# Designing a minibinder against a Campylobacter AAC(3) N-acetyltransferase

A histidine, following a hydrophobic stretch of β-strand, distinguishes this site on an AAC(3) family N-acetyltransferase from Campylobacter. The binder is a 65-residue miniprotein. All structures and binding outcomes here are computed, and none is measured.

Target: MLFESNHQKYSKNDLVAVLKNASICSGNSICVHSELFKLGKMLKTKDEFLNDIISALCSSVGADIHKPKSSLGTVIVPTFTYDFCKSGVYDKKNSRSEVGILGEYFRKLPNVYRSDDPIFNFAIFWQGCW

Starting binder: DFAAYVRRLARLARASGRLRPVQLSSEDPDADPLLVIFVMRRPGDRGRPDRPPSLAEGLREAAAR

A model of the two together, with the target as the first chain:
């Protein structure tokens, strides 16, 4: 089980079903904005929870971050760095996302790239050129 | 404020015709959205109605099976 809200527990498979019912399918490109801690009570560790969210998103578009050659879709998560307005520093590896925990976790995964914009940057997994 | 931000983006996405917003939050259309996914429209996509199910609606449908 993934989280609980209003006395109902929800699984990763429930999230996958919701995404499918919203016509999110293999080959789609999606950009995901979230306030995940407000979904309800997490029923597993933070890392397990974030992994399950990412797995549901990736599987829904046919993406596998461990097998980029066979991936069909694209997942994009904002990792904005508003601190650049004060510091003048944006470092793709080290600058922390200021817009939620999903992007901060996602940007650190294998084959996930971070875009160049020093304020409005994104963590991106896309099918490679094969 | 997250909810105000994503509602503004959803309006811009619908106006552009290039992005389809999917709100996965609550059943109540006036409730603050918690998970919003923008799906890039493909060339030749005929545009589906922008009434995505709430997360709660989708989860209840899955549970009813």
């Amino acid at each position: 089980m993934l989280f609980e809200s209003n006395h109902q527990k929800y699984s990763k498979n429930d999230l996958v079903a919701v995404l499918k019912n919203a016509s999110i399918c293999s080959g789609n490109s999606i950009c995901v904005h979230s306030e995940l801690f407000k979904l309800g009570k997490m029923l597993k560790t933070k890392d397990e929870f974030l992994n399950d969210i990412i797995s549901a998103l990736c599987s829904s578009v046919g993406a596998d971050i461990h097998k980029p050659k066979s991936s069909l879709g694209t997942v994009i998560v904002p990792t904005f760095t508003y601190d650049f307005c004060k510091s003048g520093v944006y470092d793709k590896k080290n600058s922390r996302s200021e817009v939620g925990i999903l992007g901060e976790y996602f940007r650190k995964l294998p084959n996930v790239y971070r875009s160049d914009d020093p304020i409005f940057n994104f963590a991106i997994f896309w099918q490679g050129c094969w | 404020d997250f909810a105000a931000y994503v509602r503004r983006l959803a309006r811009l996405a619908r106006a552009s015709g290039r992005l389809r917003p999917v709100q996965l939050s609550s059943e109540d259309p006036d409730a603050d959205p918690l998970l919003v996914i923008f799906v890039m429209r493909r060339p030749g996509d005929r545009g589906r109605p922008d009434r995505p199910p709430s997360l709660a609606e989708g989860l209840r449908e899955a549970a009813a099976r």

Each variant is built on, and compared with, the best design so far: the incumbent.

## 1. I37L

I37L is expected to leave binding about as it is. This swaps aliphatic isomers in the binder's second strand. Neither version docks convincingly, and the starting design remains the incumbent.

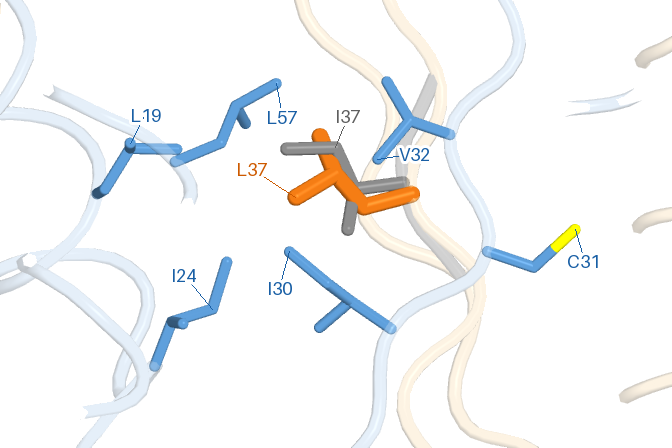
I37L near target I24, I30 and V32, with the old side chain gray, the new one orange and target residues blue. In every panel, a dashed line is a polar contact in that particular model; the text counts only contacts that most of the models share.

## 2. L24N

Variant L24N has lower predicted affinity. A polar amide replaces a hydrophobic side chain in the first strand, but there is no reliable pose to explain the decline.

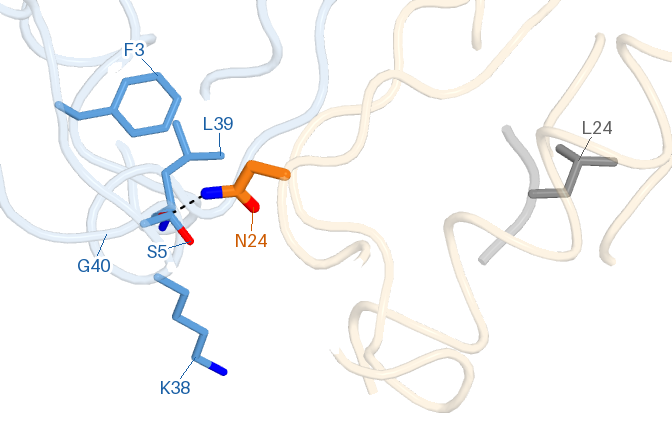
L24N near target F3, S5, K38 and L39, with the old binder laid onto the new pose.

## 3. V6S/V36S/M40H

Bearing V6S/V36S/M40H, the binder is predicted to bind with similar strength. The first helix and second strand become more polar, yet the docking stays uncertain and the substitutions are dropped.

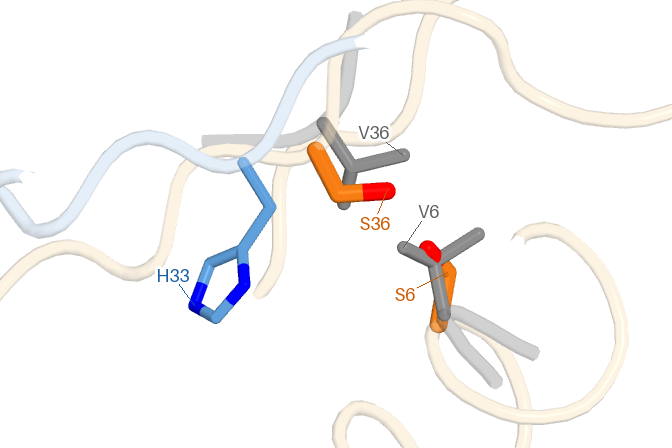
V6S and V36S with target H33.

## 4. M40P

For M40P, the computed binding call is essentially unchanged. Proline removes a backbone NH from the second strand, but there is no dependable interface against which to judge that loss.

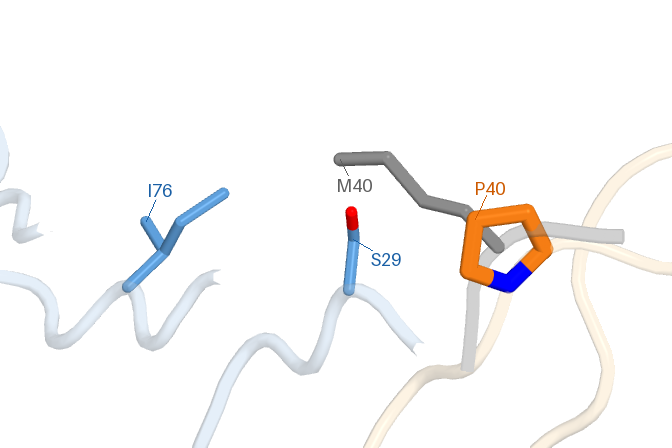
M40P with target S29 and I76.

## 5. Y5A/V36I/R65F

In silico, Y5A/V36I/R65F lowers affinity. The first helix loses an aromatic ring, the second strand gains bulk and the C-terminal side chain loses its charge. With placement unresolved, the cause is unclear.

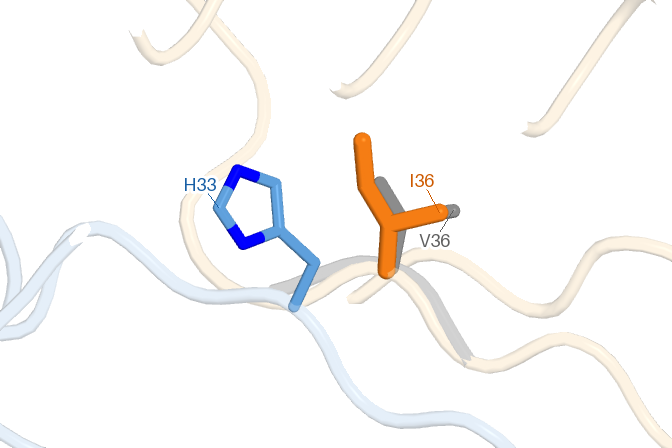
V36I beside target H33.

## 6. R20H/R42L/A62L

With R20H/R42L/A62L in place, predicted binding falls. Arginines leave the first strand and a loop, while the second helix gains a leucine. No trustworthy contacts account for the result.

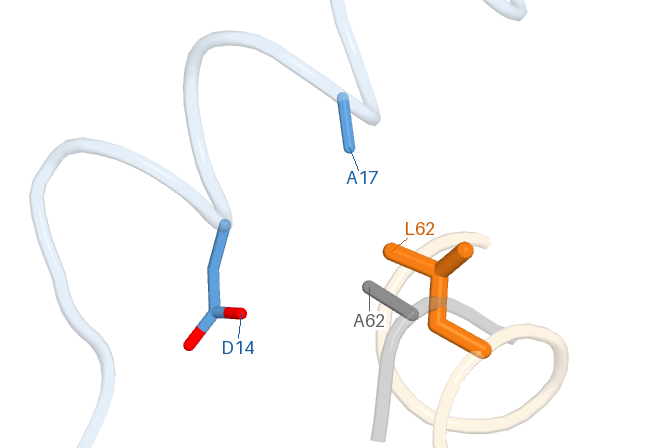
A62L with target D14 and A17.

## 7. L9Y/L34I/V39A

L9Y/L34I/V39A is expected to weaken binding. It enlarges a first-helix side chain and reshapes the second strand's hydrophobic surface, without settling the binder's position.

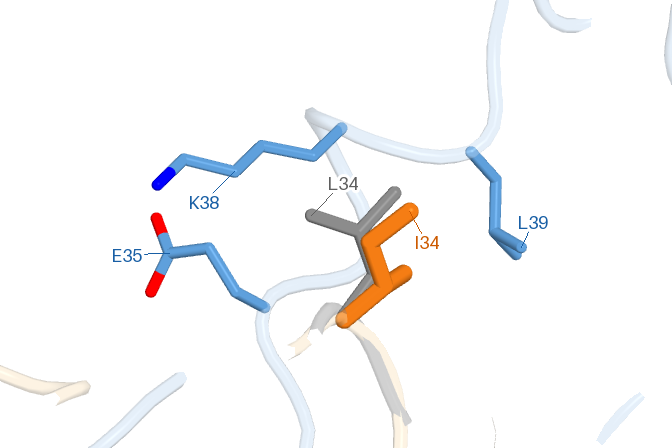
L34I with target E35, K38 and L39.

## 8. F2D

Variant F2D shows decreased computed affinity. A carboxylate replaces an aromatic ring in the first helix. Lost hydrophobic surface may matter, though neither pose is reliable enough to tell.

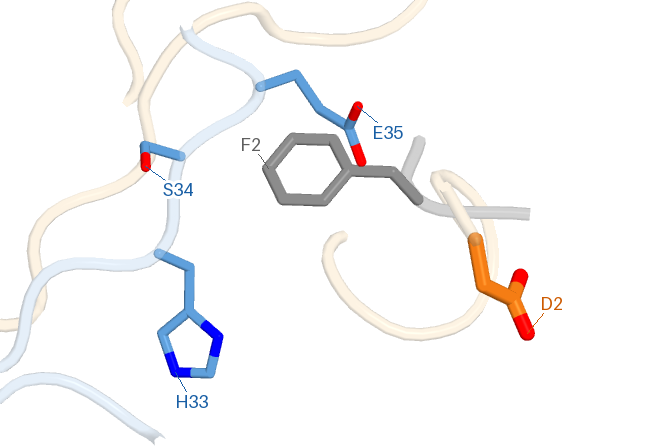
F2D with target H33, S34 and E35.

## 9. L24F

Bearing L24F, the binder is modelled as binding about as strongly as before. Where the first-strand leucine has no assignable contacts, phenylalanine rests against target V18 and L19. Reaching this hydrophobic helical surface brings no clear advantage here, so the starting design stays.

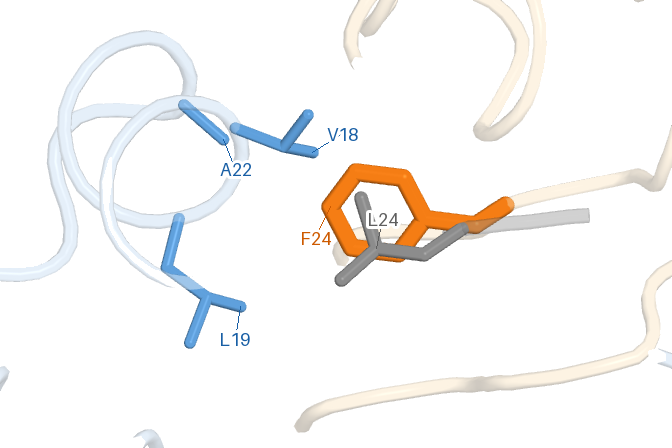
L24F with target V18, L19 and A22.

## 10. P53F

For P53F, the binding prediction improves greatly. The incumbent has no settled pose, whereas the new phenylalanine, in the loop before the second helix, lies against target V18 and A22. Their small nonpolar side chains plausibly offer a good seat for a broad ring, and removing proline may also free the loop. Since F24 also reaches target V18 without a gain, the anchor's placement appears to matter. P53F becomes the incumbent.

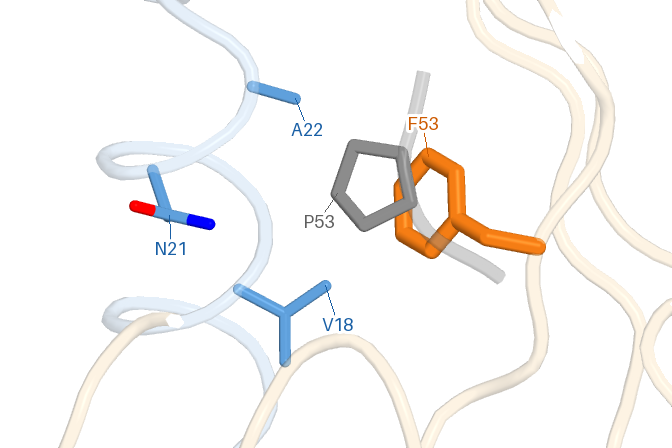
P53F with target V18, N21 and A22.

## 11. L34G/I37V/G47D

In silico, L34G/I37V/G47D raises affinity. In the second strand, G34 gives up leucine's packing against target K38 and L39 but keeps the backbone hydrogen bond to target E35. V37 still meets target I24, I30 and V32, and loop position 47 has no lasting contact before or after.

Elsewhere, binder L55 gains packing on target L15, while binder E27 and A62 lose theirs on target S5 and A17, respectively. Smaller strand side chains may let the binder reseat, but no substitution can be credited alone. All three carry forward.

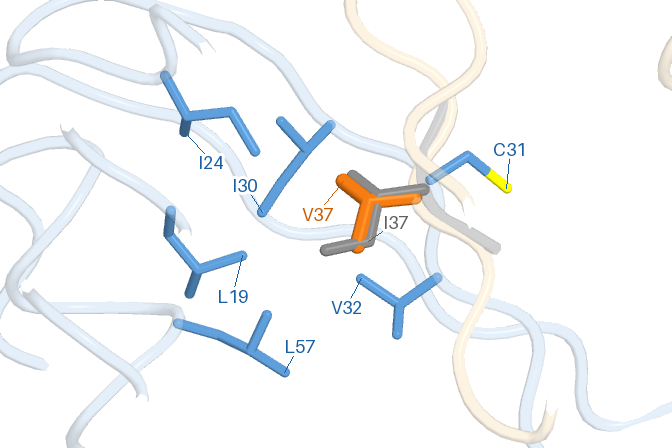
I37V with target I24, I30 and V32 among its neighbors.

## 12. V36L

With V36L in place, modelled binding falls. Leucine keeps the second strand's backbone hydrogen bond to target H33 and adds packing against that histidine. Binder F2, R20 and L24 also gain contacts, but binder V22 loses target I24. Valine's β-branching suits a strand, and the longer leucine may shift the fit despite its added contacts. V36 stays.

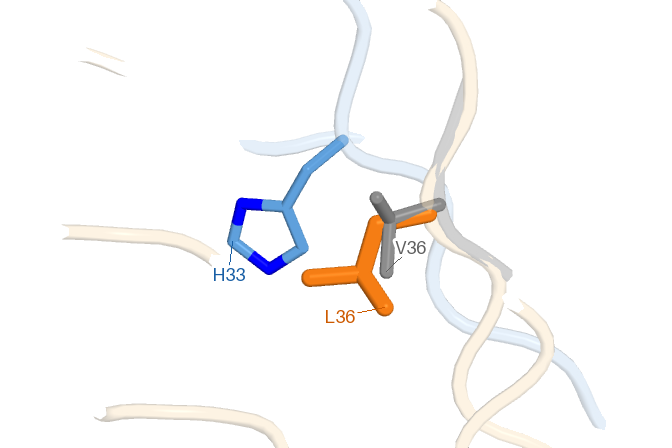
V36L beside target H33.

## 13. A56K/R65Y

A56K/R65Y is expected to weaken binding. In the second helix, lysine only grazes target Y10, as alanine does. The terminal tyrosine loses arginine's hydrogen bond to target N21, and binder A62 and V22 lose packing on target N21 and I24, respectively. These losses may outweigh new contacts from binder L24 and S26. The pair is dropped.

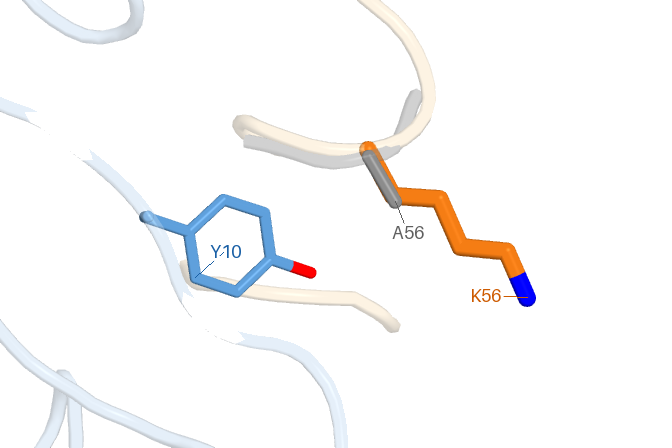
A56K near target Y10.

## 14. Q23I

Variant Q23I has increased predicted affinity and becomes the incumbent. Neither side chain at this first-strand position stays in contact with the target, though binder D32 now packs against target K38. The benefit is probably indirect, perhaps because β-branched isoleucine steadies the strand.

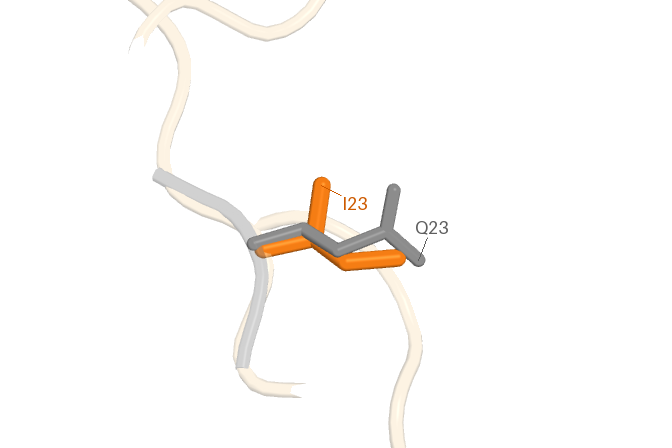
Q23I, with no target residue close enough to be drawn.

## 15. R20M/S25G/R65M

Bearing R20M/S25G/R65M, the binder is predicted to bind far less strongly. First-strand R20 hydrogen-bonds to the backbone of target A22 and S23, which methionine merely brushes. M65 loses both hydrogen bonding and packing with target N21, while loop position 25 remains marginal to target L39. Binder E27 also loses its hydrogen bond to target S5, and binder R48 its packing on target S23.

Methionine has much of arginine's reach but no side-chain donors, a likely cost at this polar rim. The individual effects are not separated, and the incumbent stands.

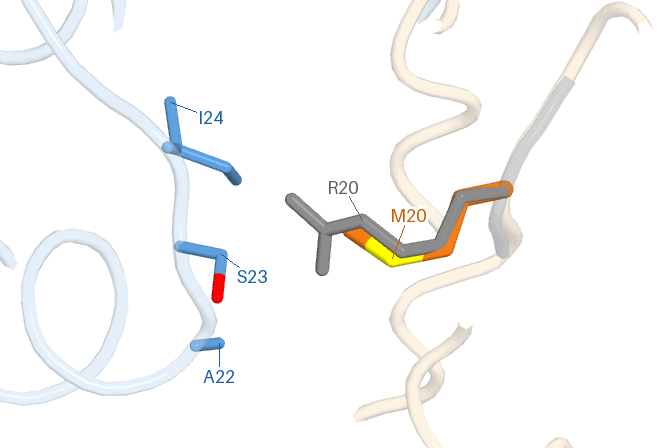
R20M with target A22, S23 and I24.

## 16. M40E/A62I

For M40E/A62I, the computed binding call is improved. E40 keeps the second strand's backbone hydrogen bond to target S29. In the second helix, A62 touches only target N21, whereas isoleucine extends across A17 and V18 as well. Binder S26 gains a hydrogen bond to the backbone of target L39, and binder E27 trades packing on target N6 for S5 and Y10.

Fuller coverage of the target helix is a plausible explanation, but I62 is not tested alone, and leucine here belongs to a losing combination in variant 6. Both substitutions carry forward.

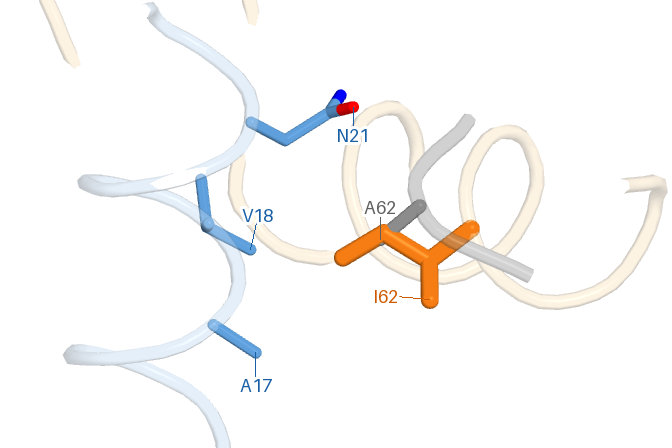
A62I with target A17, V18 and N21.

## 17. L35F

In silico, L35F lowers affinity. The second-strand leucine makes only glancing contacts, while phenylalanine packs against target V32, L36 and L57. Binder Y5 gains a hydrogen bond to target H33, but binder V22 loses target I24. As with V36L, extra bulk may improve local contact while disturbing the neighboring strand. L35 stays.

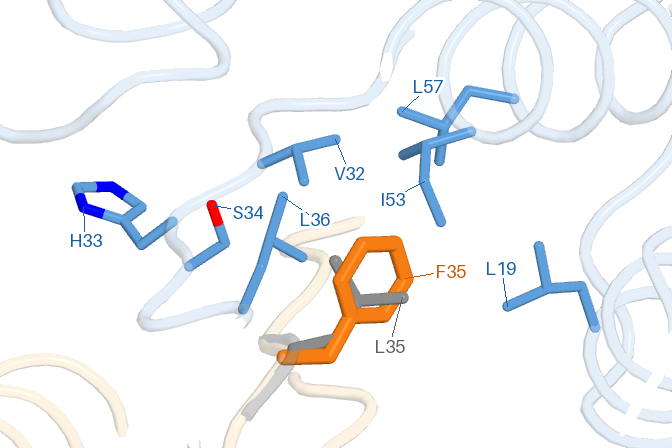
L35F with target V32, L36 and L57 among its neighbors.

## The best design

Variant 16 is the best overall, carrying Q23I/L34G/I37V/M40E/G47D/P53F/A62I. It is predicted to bind far better than the start, with a confidently modelled interface.

Final binder: DFAAYVRRLARLARASGRLRPVILSSEDPDADPGLVVFVERRPGDRDRPDRPFSLAEGLREIAAR

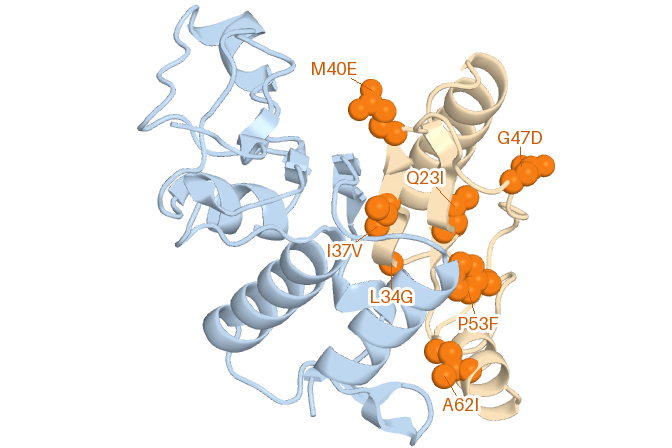
The final complex, with the target pale blue, the binder pale orange and side chains that differ from the start as orange spheres.

## What this target wants

The predictions favor a binder that pairs with the target's strand and covers the nearby helix. Binder G34, V36, F38 and E40 hydrogen-bond, backbone to backbone, with target E35, H33, C31 and S29, respectively. Compact aliphatic side chains suit this region: binder V37 and V39 cover target I24 and I30, with V22 also meeting I24. Binder F2, Y5, L9 and F38 surround target H33.

On the helix, the best-supported choice is an aromatic ring at binder position 53, against target V18 and A22. Hydrophobic L55, L59 and I62 on the binder extend that coverage.

The rim appears to want polar partners. Binder R20 and R48 hydrogen-bond around target N21 to S23, E61 and R65 engage target N21, E27 reaches target S5 and Y10, and D32 forms a salt bridge with target K38. Away from direct contact, isoleucine is favored at binder position 23.

The predictions argue against enlarging binder positions 35 and 36, even when that adds contacts. They also caution against replacing binder R20 and R65, although those losses occur only in combinations.